Client: The target is the ferrous iron transporter FeoA-like domain-containing protein from Candidatus Izimaplasma: MNITDLNKFDKAVIVAFNGIGKEFRSRLMDMGIYENAHVVLLNKLSFGSLYLIEVDDIEICMRKADAIKIEVQK

The starting antibody Fv is: VH: QVQLVESGGGVVQPGRSLRLSCAASGFTFSNYEMHWVRQAPGKGLEWVALISDDGGRQYYSDSVKGRFTISRDNSKNTLYLQLKSLRPDDTAVYYCVGQDSDRPGIGLEHWGQGTLVTVSS VL: DIQMTQSPSSLSASIGDRVTITCRASRHIIAAVNWYQHKPGRAPKLLIYEASTLEAGVPSRFSGSGSGTDFTFTISSLQPEDFATYYCQQGLRAPYAFGGGTKVDIK

A model of the two together, with the target as the first chain:
């Protein structure tokens, strides 16, 4: 499952990144988005096009297209 | 017809407890995040707590955290608020509020008429 | 936590006037602001969500705009039934917060 499969307020653990280039993955890791990080889905906005998540106390807003690439396990 | 009907308010002494209930009808209760919002006399609206549609997650304002407990029973279409260690500044009208979990970005769309809690010696 | 600063705290206006109320978030909240009408003795009513989207059944004289931290709510032509207190509310994340309210009195 990926971030877009979560319900609002679900907690999950990041297990993989699918279809992400090296530079984008490095930026995600610098922001605290990495394998085994804990994520909470805080909100879905703009008619489901934006996902607000919290990863180890860091708040991140991303488009649905990017959220799909982040595989999680509840 | 959507209805939210609060009950359990009344006059209580400081330090006592109350349990508020909210009966829901006219919509699929289990699809809704539920909230409590209060308004003290002469004051604005204050958000108090929420509970997720499945009851698995709860969030509280700092003013009530550790003293109030939000809960729900989806089989009875009922929302609850347990108020413990009540203080005079908890005196307010308490509103039961519904928010559709399936509508991203929707606000607080369904409101009850409220129940008055008065904390006074 | 996110604070919402609403202004003015009260205003008086005549029927037909354009009324403007502002709300400022203490941090960037994208467009996650909602607006409510509250009349004495009644439940609050959602008017606008996500800054600019009208709730079903809300008259088109109500509108909202803004993003980031600065938001505006407008009544284009004030009607007698619009006497109420209006609240903004951040809906980005818990704990949620309301603005202090704006009481609109009809002259």
């Amino acid at each position: 499952m990926n971030i877009t499969d979560l319900n609002k307020f679900d907690k999950a653990v990041i297990v993989a990144f699918n279809g992400i280039g090296k530079e984008f993955r490095s930026r995600l890791m610098d922001m605290g988005i990495y394998e085994n990080a804990h994520v909470v889905l805080l909100n879905k906005l703009s008619f489901g096009s934006l996902y607000l998540i919290e990863v180890d106390d860091i708040e991140i807003c991303m488009r649905k297209a990017d959220a799909i690439k982040i595989e999680v396990q509840k | 017809q959507v209805q939210l009907v609060e009950s359990g308010g009344g006059v209580v002494q400081p330090g006592r407890s109350l349990r508020l209930s909210c009966a829901a009808s006219g919509f699929t209760f289990s699809n809704y995040e539920m909230h409590w919002v209060r308004q003290a006399p002469g004051k604005g609206l204050e958000w108090v707590a929420l509970i997720s549609d499945d009851g698995g997650r709860q969030y509280y304002s700092d003013s009530v955290k550790g003293r109030f407990t939000i809960s729900r029973d989806n089989s009875k279409n009922t929302l609850y608020l347990q108020l413990k260690s009540l203080r005079p500044d908890d005196t307010a009208v308490y509103y039961c509020v519904g928010q559709d979990s399936d509508r991203p970005g929707i606000g607080l769309e369904h409101w009850g008429q409220g129940t008055l809690v008065t904390v006074s010696s | 936590d996110i604070q919402m600063t609403q202004s003015p705290s009260s205003l008086s206006a005549s029927i037909g006037d354009r009324v403007t109320i502002t709300c400022r978030a203490s941090r960037h909240i994208i467009a996650a602001v909602n607006w409510y009408q509250h009349k004495p003795g009644r439940a609050p009513k959602l008017l606008i969500y996500e800054a600019s989207t009208l709730e079903a059944g809300v008259p088109s004289r109500f509108s909202g705009s803004g993003s980031g931290t600065d938001f505006t709510f407008t009544i284009s032509s004030l009607q007698p039934e619009d006497f109420a207190t209006y609240y903004c509310q951040q809906g980005l994340r818990a704990p949620y917060a309301f603005g202090g309210g704006t009481k609109v009195d009809i002259k």

Consultant: Every structure and outcome here is computed, and none rests on a binding measurement.

Client: Numbering each chain sequentially, with H: for heavy, L: for light and no prefix for the target, what does L:p.Arg93His do? This CDR-L3 arginine lies against Leu42 and forms salt bridges with Glu54 and Glu59.

Consultant: Predicted affinity is lower than for the starting design. Histidine touches Leu52 and hydrogen-bonds to Glu59, but the salt bridges disappear. A shorter, mostly neutral side chain probably serves this acidic patch less well.

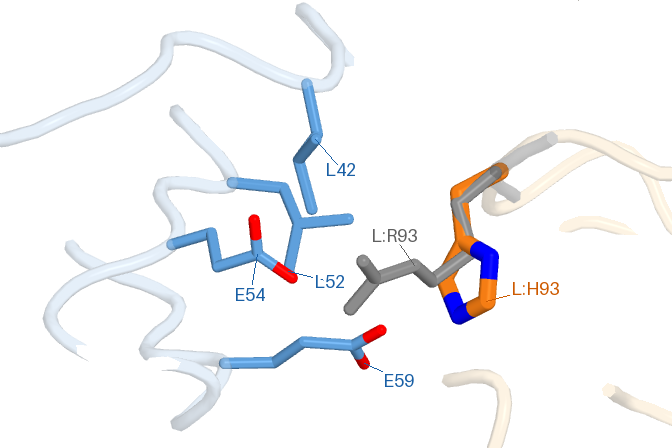
L:p.Arg93His near Leu42, Leu52, Glu54 and Glu59, with the old side chain gray, the new one orange and target residues blue. The close-ups each come from a single predicted structure, whose polar contacts are dashed; the description keeps to bonds found in a majority of the models.

Client: What about H:p.Ser52Glu in CDR-H2, where the serine only grazes Phe9?

Consultant: It is expected to reduce affinity sharply. No reliable binding arrangement emerges, so the reason is uncertain. A larger, charged group may fit poorly beside the nonpolar ring.

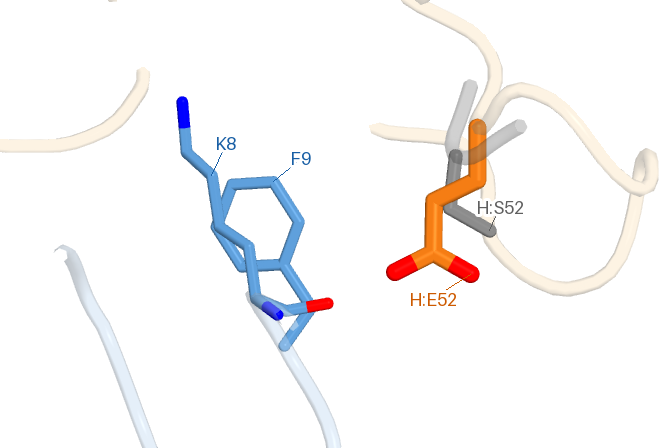
H:p.Ser52Glu, shown with Lys8 and Phe9.

Client: L:p.Arg27Tyr replaces a CDR-L1 arginine that pairs with Glu59. How does it fare?

Consultant: It underperforms badly in silico. Tyrosine finds no lasting contact, and L:Arg93 loses its salt bridge to Glu54 while settling against Glu59. The two arginines seem to work together on these acids.

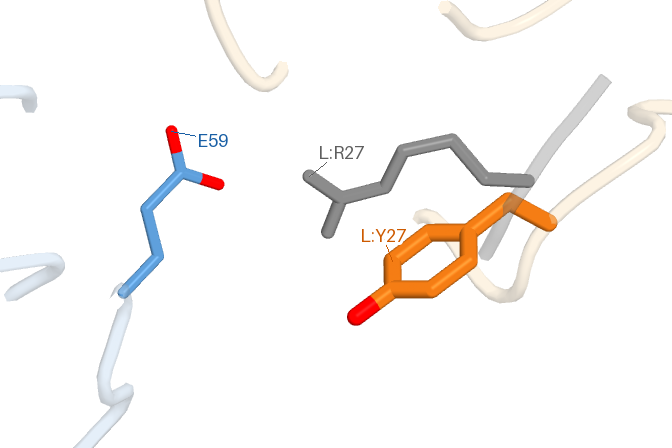
L:p.Arg27Tyr, shown with Glu59.

Client: And H:p.Arg57Gln? That CDR-H2 arginine hydrogen-bonds to the Phe9 backbone and rests against Phe9 and Lys11.

Consultant: The change is predicted to boost binding, and this design becomes the incumbent. Glutamine keeps only the contact with Phe9, without the hydrogen bond. Removing a bulky positive group beside Lys11 may outweigh what is lost.

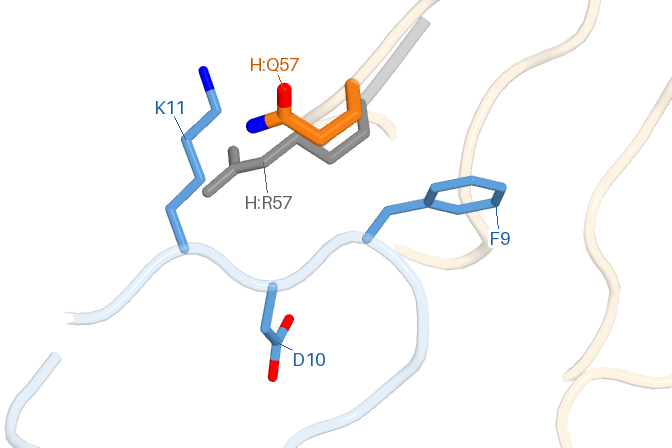
H:p.Arg57Gln, shown with Phe9, Asp10 and Lys11.

Client: H:Ser101 in CDR-H3 has no consistent contact with the target. What happens with H:p.Ser101Gln?

Consultant: Predicted affinity is about the same, so the incumbent stays. Glutamine just brushes Lys8, while L:Arg93 loses touch with Leu42. Such a glancing contact probably adds little.

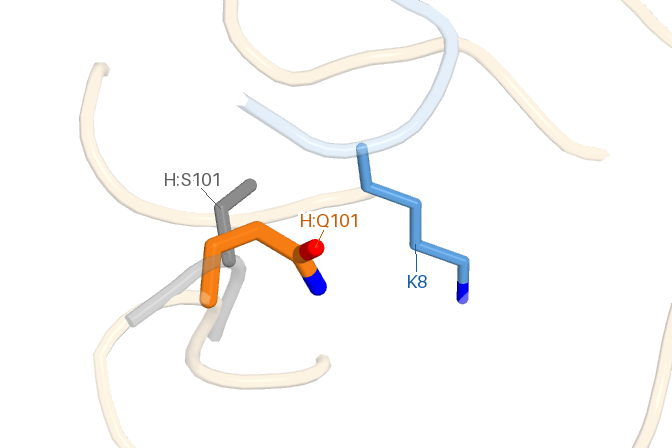
H:p.Ser101Gln, shown with Lys8.

Client: How about L:p.Leu92Phe in CDR-L3? The leucine touches Leu52, and its backbone hydrogen-bonds to Asn43.

Consultant: This design outperforms the incumbent in silico and replaces it. Phenylalanine keeps those interactions and also reaches Leu45, likely covering the nonpolar strand surface more fully. Elsewhere, L:Ile30 moves from Cys61 to Leu50 and L:Glu50 meets Phe47. H:Glu33 nestles less closely against Lys8, and H:Gly105 loses its backbone hydrogen bond with Lys44.

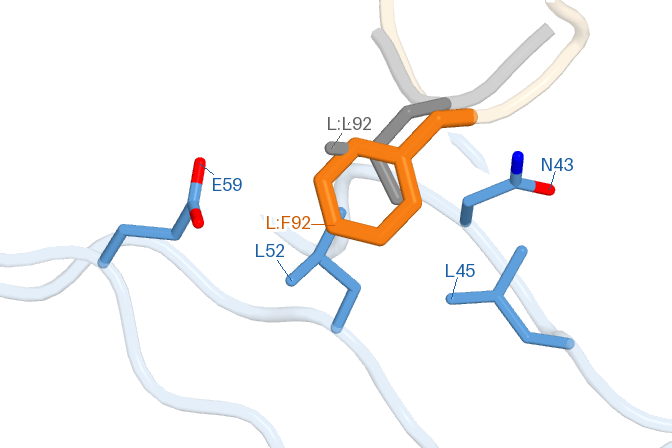
L:p.Leu92Phe, shown with Asn43, Leu45, Leu52 and Glu59.

Client: L:Ile30 in CDR-L1 now sits against Leu50. What does L:p.Ile30Tyr give?

Consultant: Predicted affinity is lower. Tyrosine touches Cys61 as well as Leu50, so the contacts alone do not explain the result. The spot may favor a compact aliphatic side chain.

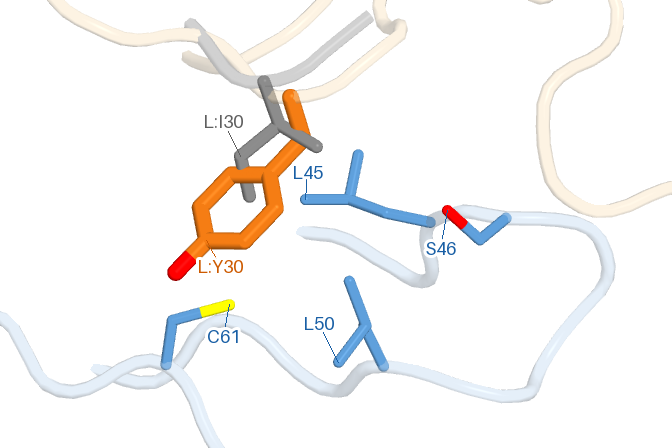
L:p.Ile30Tyr, shown with Leu45, Ser46, Leu50 and Cys61.

Client: And L:p.Phe92Ser, replacing the ring that lies across Leu45 and Leu52?

Consultant: It is predicted to diminish binding greatly. The backbone hydrogen bond to Asn43 survives, but serine reaches neither leucine. A close approach between the like charges of H:Asp54 and Asp10 also disappears, apparently too little to offset the lost nonpolar contact.

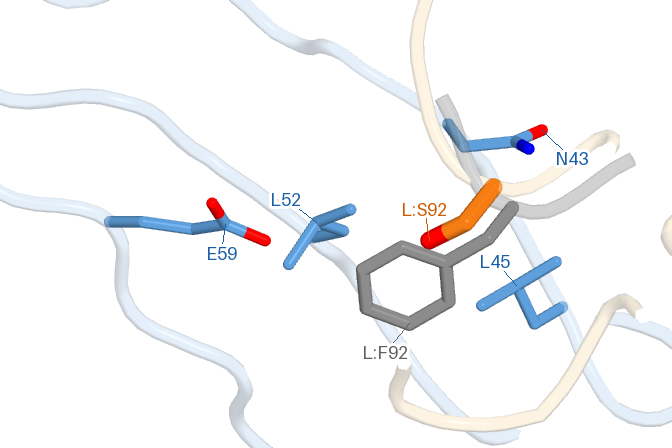
L:p.Phe92Ser, shown with Asn43, Leu45, Leu52 and Glu59.

Client: Its neighbor L:Gly91 also hydrogen-bonds to Asn43 through the backbone. What comes of L:p.Gly91Thr?

Consultant: The design performs much like the incumbent in silico and is not adopted. Threonine keeps that bond, which needs no particular side chain, although L:Glu50 loses its hydrogen bond to the Ser46 backbone.

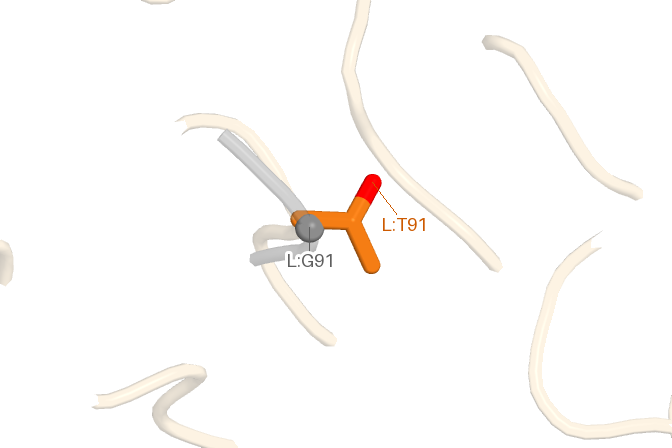
L:p.Gly91Thr, with no target residue near enough to be drawn.

Client: What about L:p.Glu50Asp in CDR-L2? The glutamate makes that bond to Ser46 and leans on Phe47.

Consultant: Affinity is expected to stay roughly level, and the glutamate remains. The shorter aspartate still touches Phe47 but misses Ser46. Together with the previous design, this suggests the hydrogen bond contributes little.

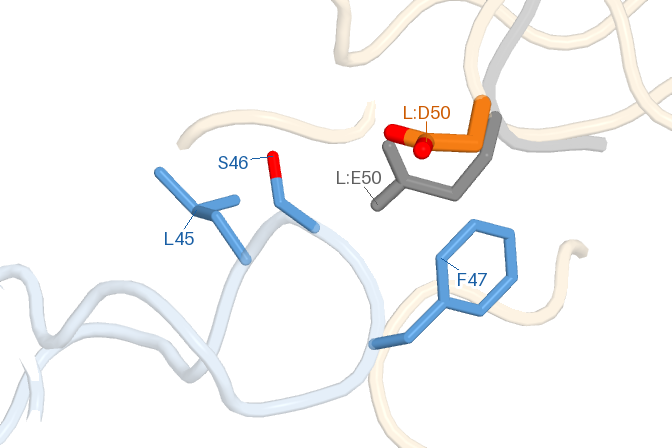
L:p.Glu50Asp, shown with Leu45, Ser46 and Phe47.

Client: H:Gln57 rests against Phe9. How does H:p.Gln57Trp compare?

Consultant: It underperforms in silico, even though tryptophan hydrogen-bonds to the Phe9 backbone and spreads over Phe9, Asp10 and Lys11. Arginine also made that bond and trailed glutamine. Large side chains may carry a cost here that the contacts do not reveal.

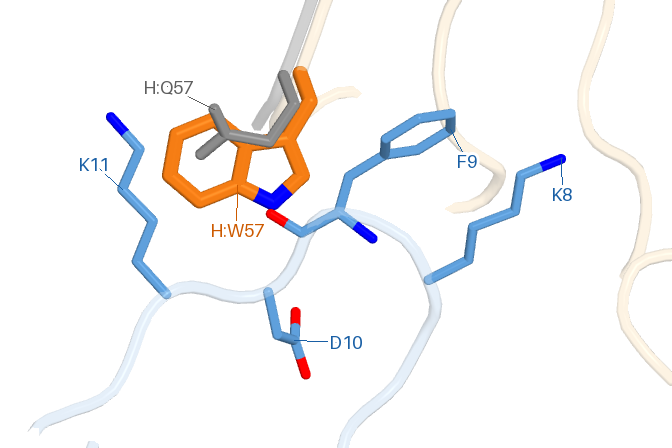
H:p.Gln57Trp, shown with Lys8, Phe9, Asp10 and Lys11.

Client: What does L:p.Arg93His do in the present incumbent, where the arginine still pairs with Glu54 and Glu59?

Consultant: Predicted affinity is far lower this time. Histidine again trades the salt bridges for contact with Leu52 and a hydrogen bond to Glu59, while H:Asp54 no longer crowds Asp10. Lost charge pairing is the likely cause, though it does not explain why the drop is larger.

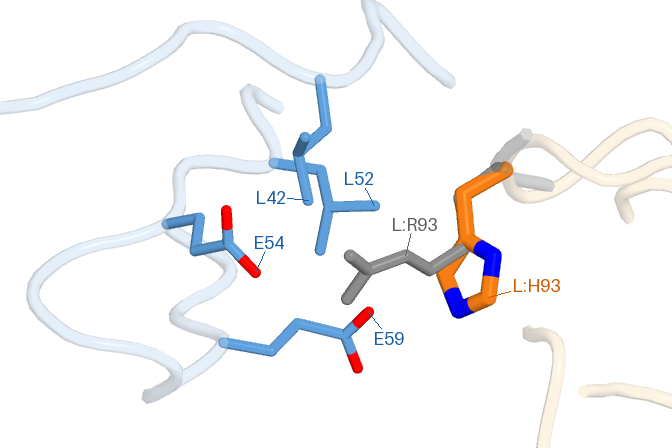
L:p.Arg93His, shown with Leu42, Leu52, Glu54 and Glu59.

Client: And H:p.Tyr59Met, at a CDR-H2 tyrosine that lies against Phe9?

Consultant: No real shift in binding is predicted, so the tyrosine stays. Methionine also contacts Phe9, suggesting that nonpolar surface matters more here than an aromatic ring.

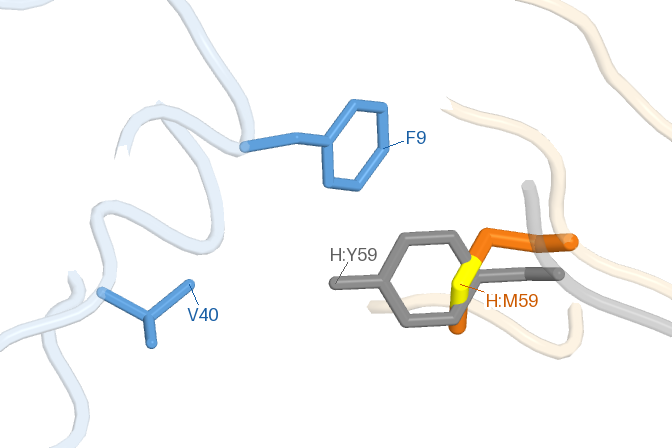
H:p.Tyr59Met, shown with Phe9 and Val40.

Client: H:Asp53, in the same loop, makes no persistent contact. What is the effect of H:p.Asp53Ile?

Consultant: It is expected to enhance affinity, giving a new incumbent. Isoleucine settles against Asn7, H:Glu33 regains its close fit with Lys8, and H:Gln57 reaches Lys11. Swapping an unpaired charge for a branched nonpolar group may help the heavy chain seat along this stretch.

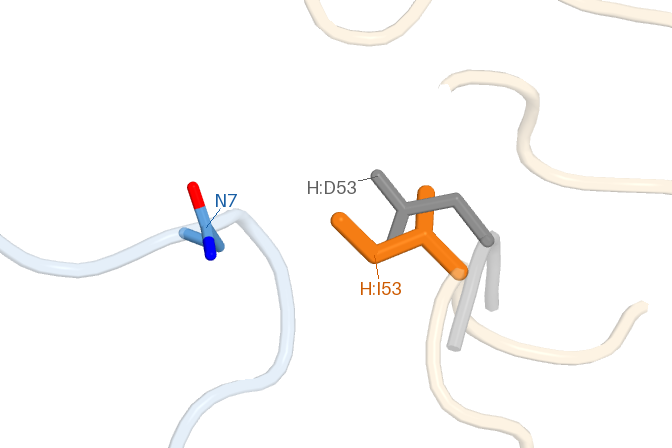
H:p.Asp53Ile, shown with Asn7.

Client: L:Phe92 now touches Glu59 as well as Leu45 and Leu52. What about L:p.Phe92Gly?

Consultant: The design underperforms by a wide margin in silico. Only the backbone bond to Asn43 remains at that position. L:Ile30 also leaves Leu50, and L:Tyr49 and L:Glu50 leave Phe47. H:Gly105 recovers its bond with Lys44 and L:Arg93 presses against Glu59, but these seem poor compensation for a ring that may steady the surrounding light-chain contacts.

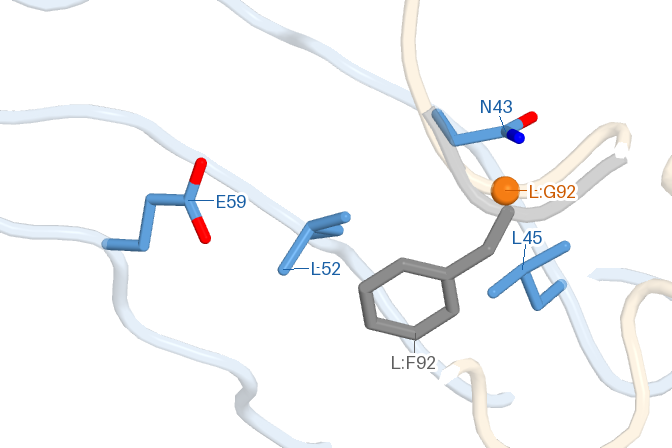
L:p.Phe92Gly, shown with Asn43, Leu45, Leu52 and Glu59.

Client: How does L:p.Tyr96Lys fare? This CDR-L3 tyrosine only skims Lys8, Phe9 and Asn43 in the incumbent.

Consultant: The change is predicted to diminish binding. It puts a positive charge near Lys8, and contacts fade between H:Glu33 and Lys8, H:Gln57 and Lys11, and H:Pro104 and Lys44. Repulsion plausibly unsettles the heavy chain's fit.

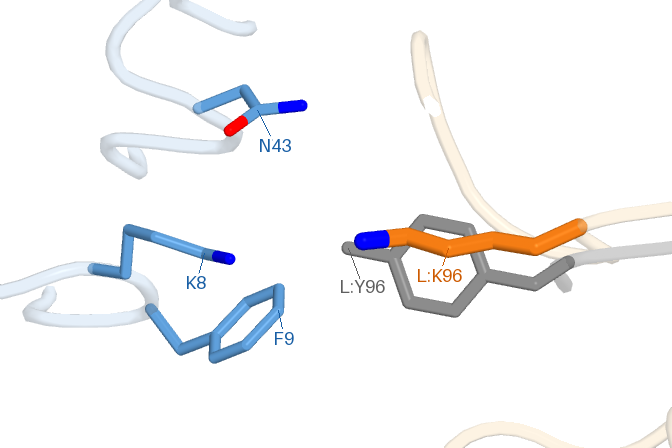
L:p.Tyr96Lys, shown with Lys8, Phe9 and Asn43.

Client: And L:p.Phe92Asn, at the ring touching Leu45, Leu52 and Glu59?

Consultant: It is expected to reduce affinity, though less severely than serine or glycine. Asparagine keeps the backbone bond to Asn43 but none of the ring's contacts. As with those variants, the leucines probably lack a nonpolar partner.

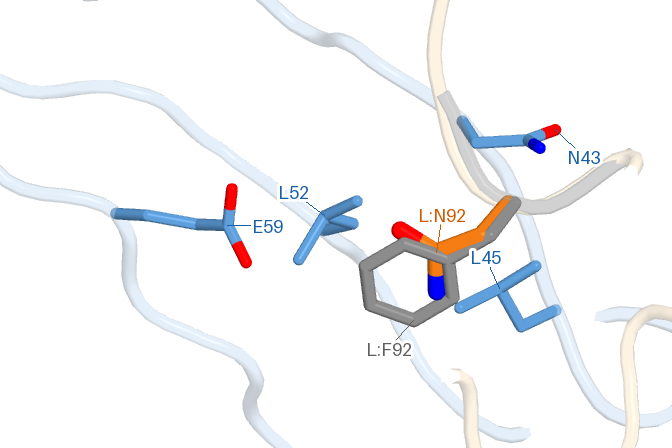
L:p.Phe92Asn, shown with Asn43, Leu45, Leu52 and Glu59.

Client: Which design is best overall?

Consultant: The one carrying H:p.Asp53Ile + H:p.Arg57Gln + L:p.Leu92Phe. Its predicted affinity is far higher than that of the starting design, and its interface is modelled with confidence.

Its sequence is: VH: QVQLVESGGGVVQPGRSLRLSCAASGFTFSNYEMHWVRQAPGKGLEWVALISIDGGQQYYSDSVKGRFTISRDNSKNTLYLQLKSLRPDDTAVYYCVGQDSDRPGIGLEHWGQGTLVTVSS VL: DIQMTQSPSSLSASIGDRVTITCRASRHIIAAVNWYQHKPGRAPKLLIYEASTLEAGVPSRFSGSGSGTDFTFTISSLQPEDFATYYCQQGFRAPYAFGGGTKVDIK

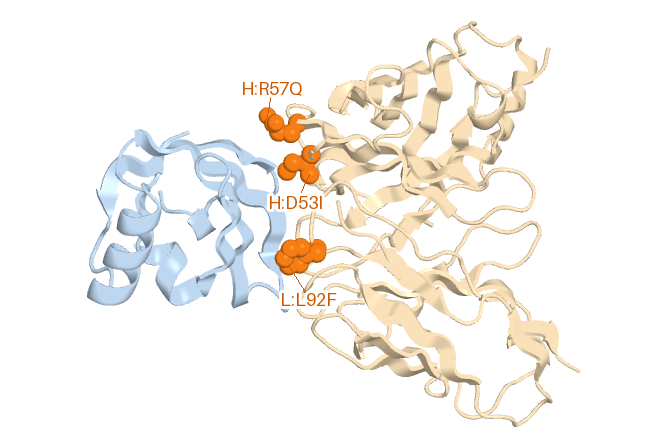
The final complex, with the target pale blue, the binder pale orange and the side chains that differ from the start as orange spheres.

Client: So what does this target want from a binder?

Consultant: On the light chain, the predictions favor arginines at L:27 and L:93, facing the acidic patch of Glu54 and Glu59. They also favor a large hydrophobic side chain at L:92 over Leu45 and Leu52, with phenylalanine the best of those tried, and isoleucine over tyrosine at L:30. The backbones of L:91 and L:92 hold Asn43 in the models.

On the heavy chain, they favor uncharged side chains around Phe9: a small residue at H:52, glutamine at H:57, and tyrosine or methionine at H:59. Isoleucine suits H:53 beside Asn7. H:Glu33 pairs with Lys8, H:Leu50 meets Phe9, and H:Pro104 lies against Lys44, Phe47 and Gly48, though none of these three was varied.

The predictions argue against losing either light-chain arginine, making L:92 small or polar, placing glutamate at H:52, using arginine or tryptophan at H:57, or putting lysine at L:96 beside Lys8. Extra contacts alone do not ensure higher predicted affinity, so each side chain should match the size and charge of the spot it faces.